Researcher: The target is an arsenic metallochaperone ArsD family protein from Methanomassiliicoccales archaeon RumEn M2, with the sequence MMKAQMIIYDSEKARKKNASDSSRLMVSLEKLKKAGINVKYVDCKSASDVKGDGEAFDLVSKKGIGVLPLAEYDGALIAEGHYVSDQDLVDFLDVPNGVLSVNRSKALPLYETPAGDCAPNAPDPREQK

The starting minibinder is VIFLDRRLRRLLRIFRRLMKRIKSFRKILRLLRRFRLPPRYYDFIRYYIYYYFRRNNRRYFRRFRRR

The two are predicted to dock like this:
Amino acid sequence: MMKAQMIIYDSEKARKKNASDSSRLMVSLEKLKKAGINVKYVDCKSASDVKGDGEAFDLVSKKGIGVLPLAEYDGALIAEGHYVSDQDLVDFLDVPNGVLSVNRSKALPLYETPAGDCAPNAPDPREQK
Amino acid sequence: VIFLDRRLRRLLRIFRRLMKRIKSFRKILRLLRRFRLPPRYYDFIRYYIYYYFRRNNRRYFRRFRRR
């Protein structure tokens, strides 16, 4: 697992527009780096800074860097126009407990199927984002 | 009618990898919602995820796994 599975594309304009969330993300990325968790961060100055064959390249090629920030997981977009949350980092990157300060999914028991597993797509209001 | 285009193949690969690590069907579906998908892609991948859990993690559920 040497290649980064998550790539975050950022810009100065995006950081200024989302200063609080940008600060949160930078702290979280530093924590992940210290834990040995590989997330690629690209500070883009122009569209040419977005490379590769993923969905971010396609979107920036079409619309310019004004769509930043973007995040890809294995080439597919998971965030457009906003930064990934700490919960996204935990869920997508298999972050060990205690590295990031996130709300766990409500500590619902991992019941195999006590009463409600027959409808796997039912909405679950207990899982707020 | 779903074609196995490049995006669909990428998403299936992503979710196969995620499901090896994440054993909660509900959590996997939450992650699926992060990928803004046309309804047909969402339904196809959700069904793929459902069958994957029934077959490959059935040690906990033991219902539809062929030997």
């Amino acid at each position: 697992m040497m290649k980064a599975q998550m790539i975050i594309y950022d810009s100065e304009k995006a950081r200024k527009k989302n200063a609080s969330d940008s600060s949160r993300l930078m702290v979280s990325l530093e924590k992940l780096k210290k834990a040995g968790i590989n997330v690629k961060y690209v500070d883009c100055k122009s569209a040419s800074d977005v490379k590769g064959d993923g969905e971010a390249f396609d979107l920036v090629s079409k619309k310019g860097i004004g769509v930043l920030p973007l995040a890809e997981y294995d080439g597919a977009l998971i965030a457009e126009g906003h930064y990934v949350s700490d919960q996204d980092l935990v869920d997508f990157l298999d972050v060990p407990n205690g590295v990031l300060s996130v709300n766990r999914s409500k500590a619902l028991p991992l019941y195999e199927t006590p009463a409600g597993d027959c409808a796997p797509n039912a909405p679950d209001p207990r899982e707020q984002k | 009618v779903i074609f196995l285009d490049r995006r669909l193949r990428r998403l299936l690969r992503i979710f196969r990898r995620l499901m090896k690590r994440i054993k909660s069907f509900r959590k996997i579906l939450r992650l699926l919602r992060r990928f803004r998908l046309p309804p047909r892609y969402y339904d196809f991948i959700r069904y793929y995820i459902y069958y994957y859990f029934r077959r490959n993690n059935r040690r906990y559920f033991r219902r539809f796994r062929r030997r």

Modeller: Every structure and effect here is computed, coming from a prediction of the interface rather than a measurement.

Researcher: What do L31I and R36P do to the starting binder?

Modeller: They are predicted to be deleterious, so the start remains the running best. In the binder's second helix, Ile31 sits against the target's Asp91 and Phe92, as leucine does. In the following loop, proline loses Arg36's salt bridge to the target's Glu80, and the pose shifts. Either mutation could be responsible.

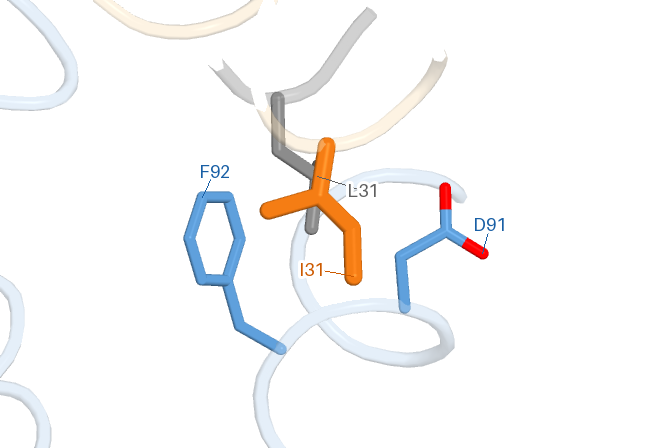
L31I beside the target's Asp91 and Phe92, with the old side chain gray, the new one orange and target residues blue. Throughout, dashed lines are the polar contacts of just the one model drawn; a bond that most other predictions lack is treated as absent in the text.

Researcher: What about R21K with R34D?

Modeller: The predicted effect is strongly negative, and the binder cannot be placed with confidence. In the running best, first-helix Arg21 forms a salt bridge with the target's Asp94 and hydrogen bonds to the backbone of Asp91 and Phe92. Lysine keeps the charge but offers fewer hydrogen-bonding options. Binder Arg34 pairs with the target's Asp88, which an aspartate would probably repel.

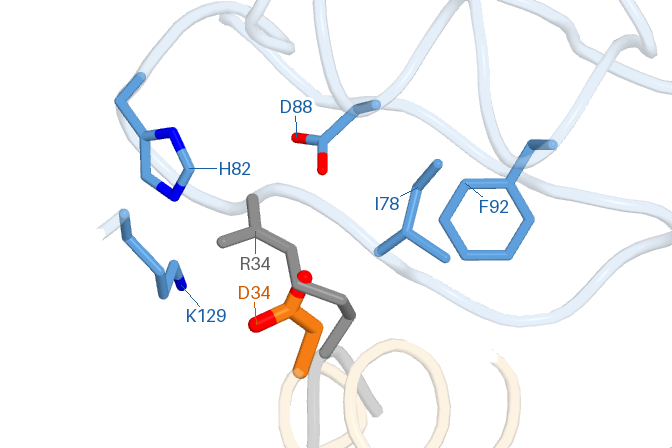
R34D laid onto the earlier pose, near the target's Asp88 and Phe92.

Researcher: And I14F, R30K and Y60R?

Modeller: That design underperforms badly in silico, with no reliable pose. Binder Ile14 rests on the target's Tyr73 and Asp74, where a ring may be too bulky. Lysine may not reproduce Arg30's salt bridge to the target's Asp91, while binder Tyr60 has no stable contact to lose.

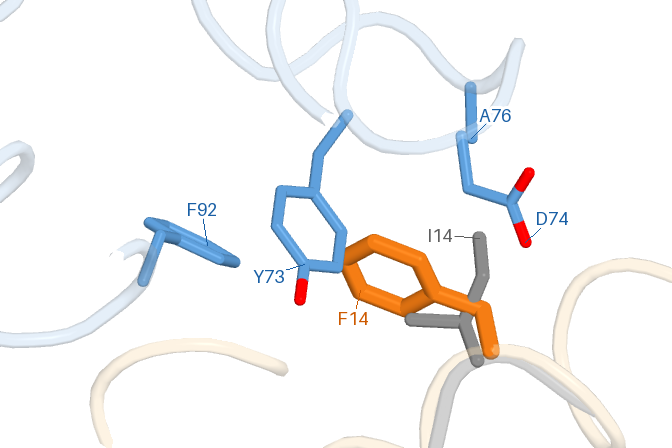
I14F overlaid on the earlier pose, by the target's Tyr73 and Asp74.

Researcher: How do R21N, R46G and Y50F fare?

Modeller: Their predicted effect is negative. Asn21 is short and neutral, and keeps none of the arginine's contacts. In the binder's third helix, Phe50 loses the tyrosine's contact with the target's Pro120, and glycine at the peripheral position 46 may loosen the helix.

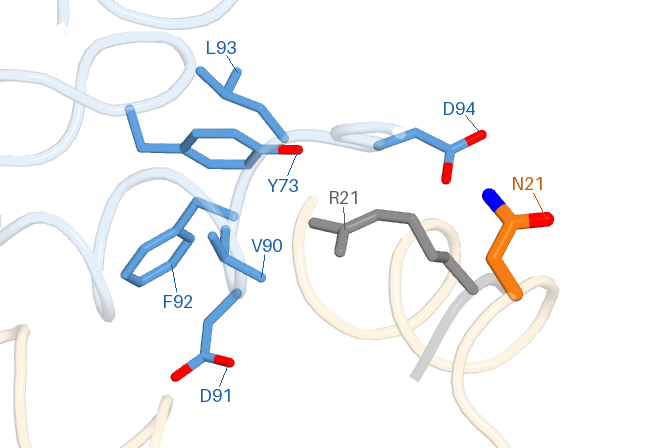
R21N near the target's Asp91, Phe92 and Asp94.

Researcher: Suppose the mutations are R13L and R21T.

Modeller: The pair underperforms in silico. Binder Arg13 only grazes the target's Asp74, so the likelier cause is Thr21, which loses the arginine's salt bridge and backbone hydrogen bonds. In the shifted pose, binder Arg6 pairs with the target's Asp58, apparently without compensating.

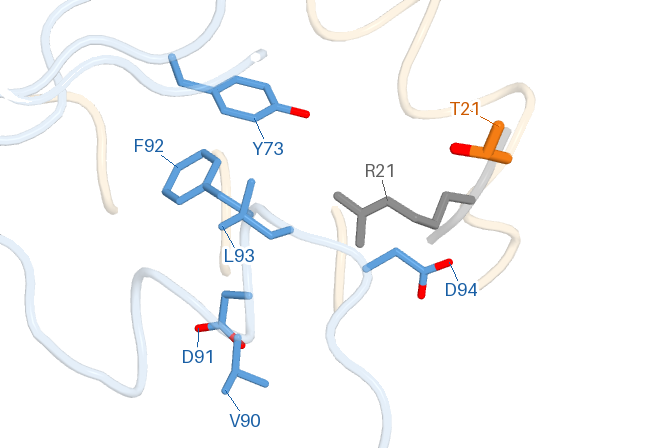
R21T with the target's Asp91, Phe92 and Asp94.

Researcher: What happens with L11V and R34A?

Modeller: They are predicted to be deleterious. Ala34 still touches the target's Phe92, but gives up the Asp88 salt bridge and offers little surface in exchange. Val11 loses the leucine's faint contact with the target's Ala76. The pose moves, bringing binder Arg26 against the target's Glu112.

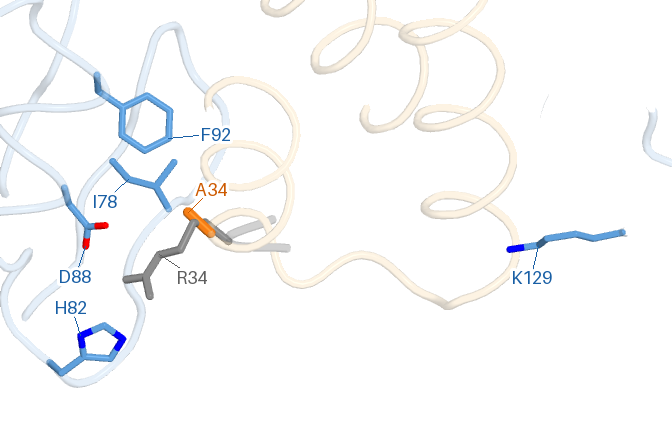
R34A beside the target's Asp88 and Phe92.

Researcher: And R7H, R21S and F35H together?

Modeller: The predicted effect is severely negative, leaving no trustworthy pose. Histidine is mostly uncharged, a poor substitute for binder Arg7 opposite the target's Glu55, and Ser21 probably cannot reach Asp94. His35 puts a polar ring where phenylalanine covers the target's hydrophobic Ala76, Ile78 and Phe92. Their shares of the loss cannot be separated.

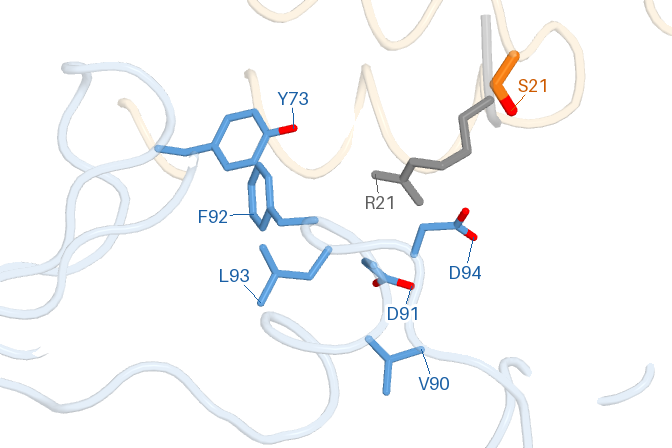
R21S placed on the earlier pose, near the target's Phe92 and Asp94.

Researcher: What about reversing charges with R7E and R21E?

Modeller: This is predicted to be highly deleterious, and the placement is uncertain. The two arginines pair with the target's Glu55 and Asp94, so glutamates would presumably turn attraction into repulsion.

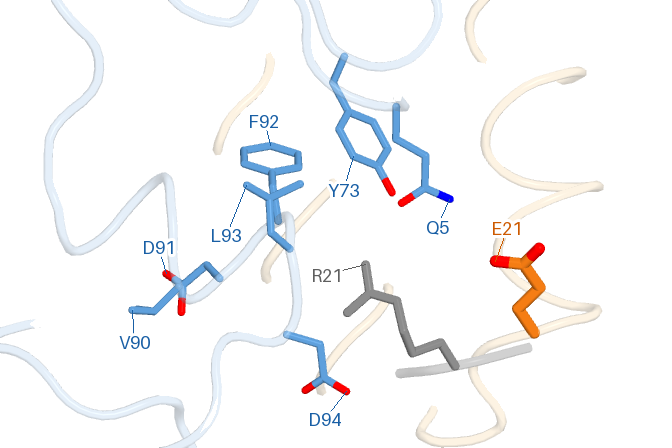
R21E near the target's Asp91, Phe92 and Asp94.

Researcher: How does a design with L18V, L31V and R34K compare?

Modeller: It underperforms the running best in silico. Lys34 preserves the contacts with the target's Asp88 and Phe92, and Val31 those with Asp91 and Phe92. Val18, however, loses the leucine's packing against the target's Tyr73 and Phe92, perhaps because it is too short. As the pose shifts, binder Arg10 also loses its hydrogen bond to the target's Asp53 backbone.

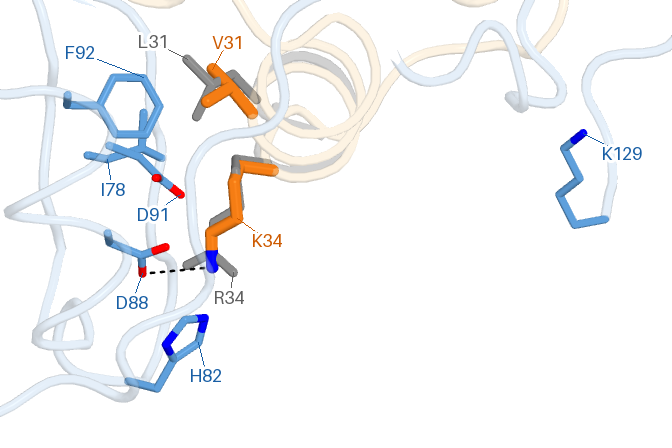
R34K and L31V by the target's Asp88, Asp91 and Phe92.

Researcher: What do R30Y, R36F and R46P give?

Modeller: A large negative predicted effect, with no dependable pose. Neutral aromatic rings cannot replace the salt bridges from binder Arg30 and Arg36 to the target's Asp91 and Glu80. Proline may also break the binder's third helix.

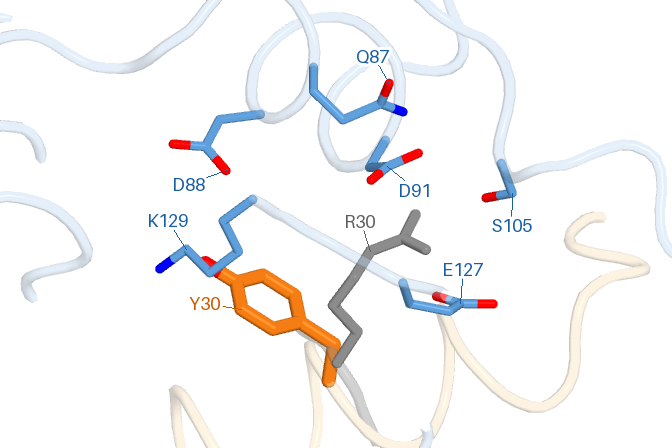
R30Y superimposed on the earlier pose, near the target's Asp88 and Asp91.

Researcher: And R10G, R21Y and R30K?

Modeller: They underperform by a wide margin in silico, and the pose is unresolved. Glycine removes the side chain of binder Arg10, which hydrogen bonds to the target's Asp53 backbone and lies over Gly75 and Ala76. Tyr21 has no charge for the target's Asp94, and Lys30 keeps its charge but may fit Asp91 less well.

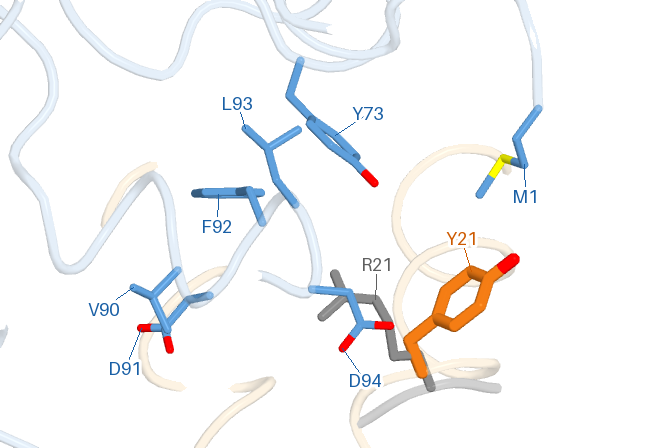
R21Y laid onto the earlier pose, by the target's Phe92 and Asp94.

Researcher: What about R34V with N57Y?

Modeller: They are predicted to be beneficial, and this becomes the running best. Val34 gives up the salt bridge but nestles against the target's Ile78, Asp88 and Phe92. A branched hydrophobic group may suit this patch, since the alanine and lysine variants do not pick up Ile78. In the shifted pose, binder Arg30 takes over the pairing with Asp88, and binder Phe25 and Phe64 meet the target's Pro114. Tyr57, in a binder loop, makes no stable contact, though it may still contribute.

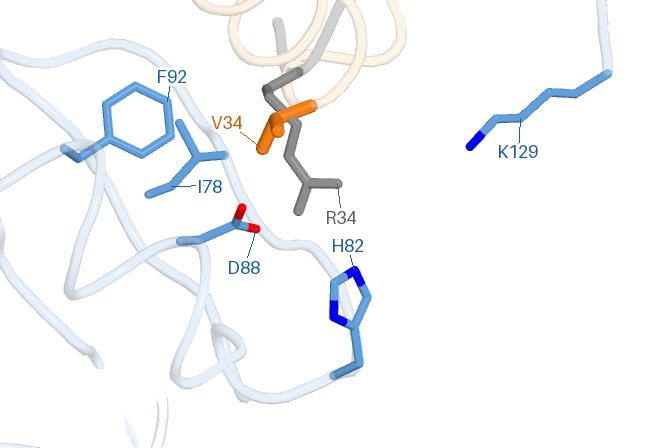
R34V beside the target's Ile78, Asp88 and Phe92.

Researcher: On top of that, what do F25Y, Y50I and Y51L do?

Modeller: The design outperforms the running best in silico and replaces it. None of the new side chains holds a steady contact with the target. The pose shifts, binder positions 25 and 64 leave the target's Pro114, and positions 50 and 51 leave Pro120. These contact changes do not explain the gain.

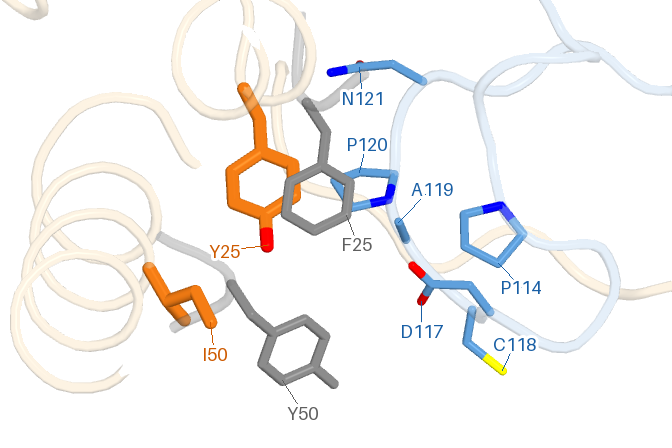
F25Y and Y50I near the target's Pro114 and Pro120.

Researcher: With those carried forward, how about L31I, R58P and R67Q?

Modeller: The predicted effect is negative. Ile31 touches the target's Asp91 as well as Phe92, and the two loop positions stay uninvolved. Binder Arg10 gains a hydrogen bond to the target's Gly75 backbone, but Arg30 loses its salt bridge to Asp88 and Lys27 its packing on Ser105. The shift may cost more than it brings.

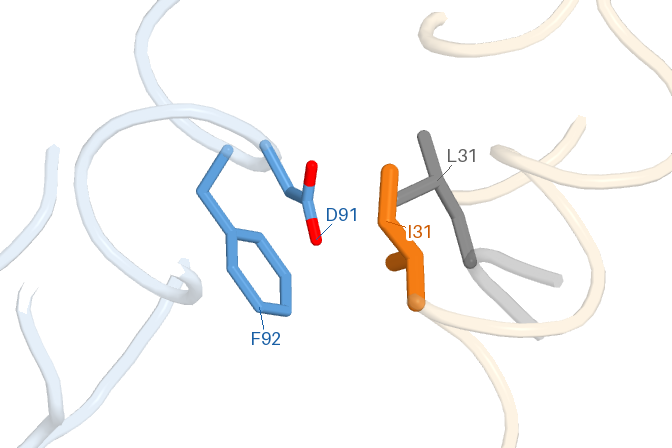
L31I against the target's Asp91 and Phe92.

Researcher: And R6M, Y25W and K27R?

Modeller: They are predicted to be strongly deleterious. In the running best, second-helix Lys27 forms a salt bridge with the target's Asp91 and a hydrogen bond to the Ser105 backbone. Arg27 loses both and merely rests on Ser105, so equal charge seems insufficient. Trp25 only brushes the target's Glu112 and Thr113, and Met6 drops a marginal contact with Asp53.

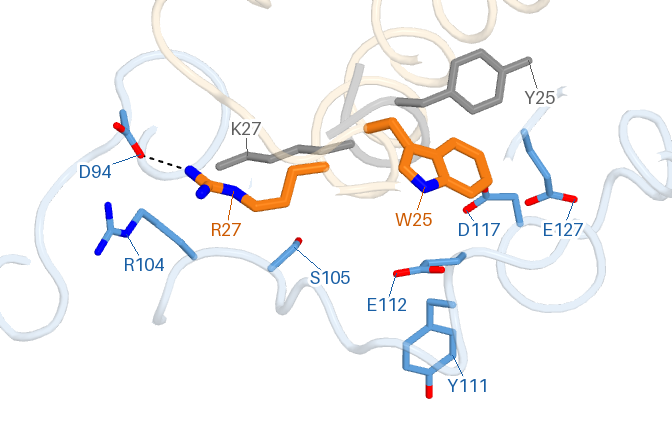
K27R and Y25W near the target's Ser105 and Glu112.

Researcher: What about K23R, Y42F and R46L?

Modeller: The design underperforms markedly in silico. None of these binder positions makes a steady target contact before or after. The pose shifts and binder Lys27 stops packing against the target's Ser105, but that hardly accounts for so large a drop.

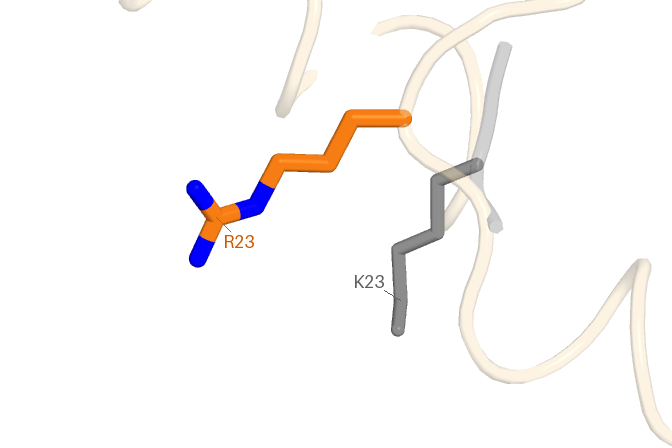
K23R with the old binder laid onto the new pose, and no target residue close enough to draw.

Researcher: How do L31I, R59Y and Y60F fare?

Modeller: Their predicted effect is negative. The loop mutations stay clear of the target, while Ile31 again adds contact with its Asp91. Binder Lys27 loses its Asp91 salt bridge and Ser105 packing, and Arg30 its Asp88 salt bridge. The echo of the previous L31I design suggests that isoleucine unsettles this helix's placement, although it never appears alone.

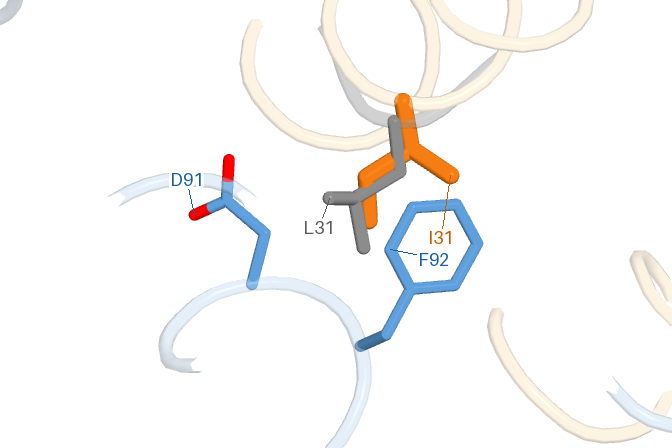
L31I next to the target's Asp91 and Phe92.

Researcher: And R7K, R66Y and R67E?

Modeller: They are predicted to be neutral, so the running best stands. Lys7 keeps the salt bridge to the target's Glu55 despite a shifted pose, suggesting that either positive side chain serves. The binder's last two residues make no stable contact in either form.

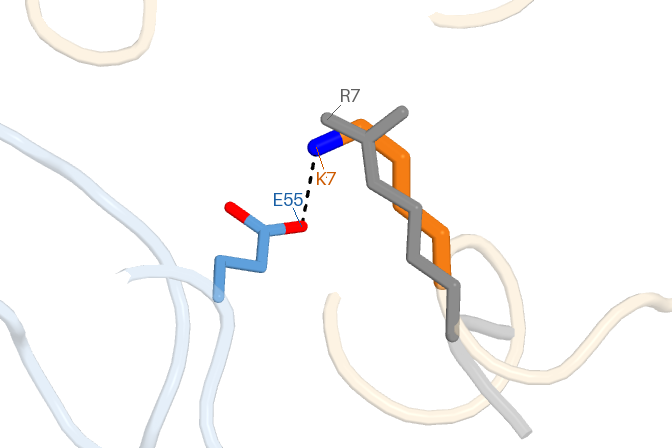
R7K with the target's Glu55.

Researcher: What happens with L18F and K27R?

Modeller: The pair underperforms in silico. Phe18 still lies against the target's Tyr73 and Phe92, but binder Arg21 loses its hydrogen bond to the Phe92 backbone, perhaps displaced by the larger ring. Arg27 keeps the hydrogen bond to the target's Ser105 and reaches Lys106 and Ala107, yet again misses Asp91.

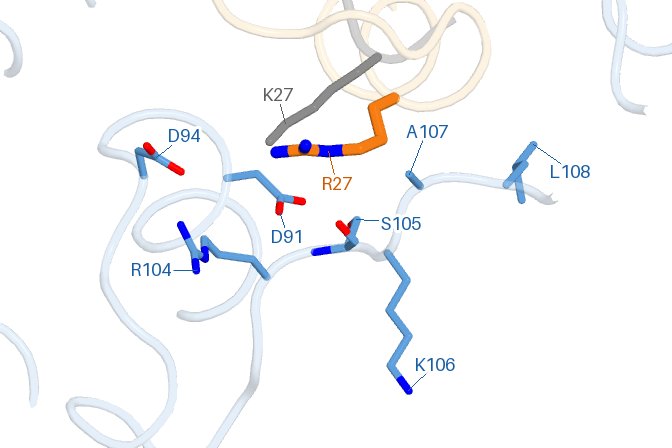
K27R among the target's Asp91, Ser105, Lys106 and Ala107.

Researcher: Which design is best overall?

Modeller: The one carrying F25Y, R34V, Y50I, Y51L and N57Y, which far outperforms the start in silico and has a confidently predicted interface: VIFLDRRLRRLLRIFRRLMKRIKSYRKILRLLRVFRLPPRYYDFIRYYIILYFRRNYRRYFRRFRRR

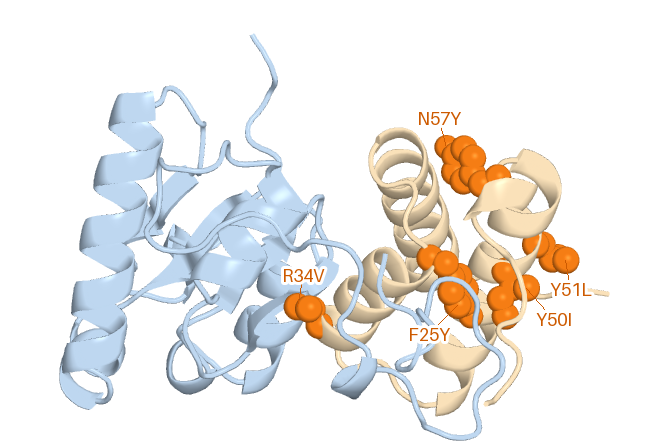
The final complex, with the target pale blue, the binder pale orange and side chains that differ from the start as orange spheres.

Researcher: So what does this target want from a binder?

Modeller: The predictions favor two helices presenting a hydrophobic center with a positive rim. Binder Ile14, Leu18, Leu31, Val34 and Phe35 cover the target's Tyr73, Ala76, Ile78 and Phe92. Leucine looks preferable at 18 and 31, and valine at 34.

Around them, the predictions favor binder arginine or lysine at 7 for the target's Glu55, Arg10 for the Asp53 backbone, and Arg17 for Asp74. They also favor Arg21 for Asp94 and the nearby backbone, Lys27 for Asp91 and Ser105, and Arg30 for Asp88 and Asp91.

They disfavor negative charges facing these acids, a polar residue at 35, any tested replacement of Arg21, and exchanging lysine and arginine at 27 or 30. Because the mutations always come in groups, each of these preferences is an inference.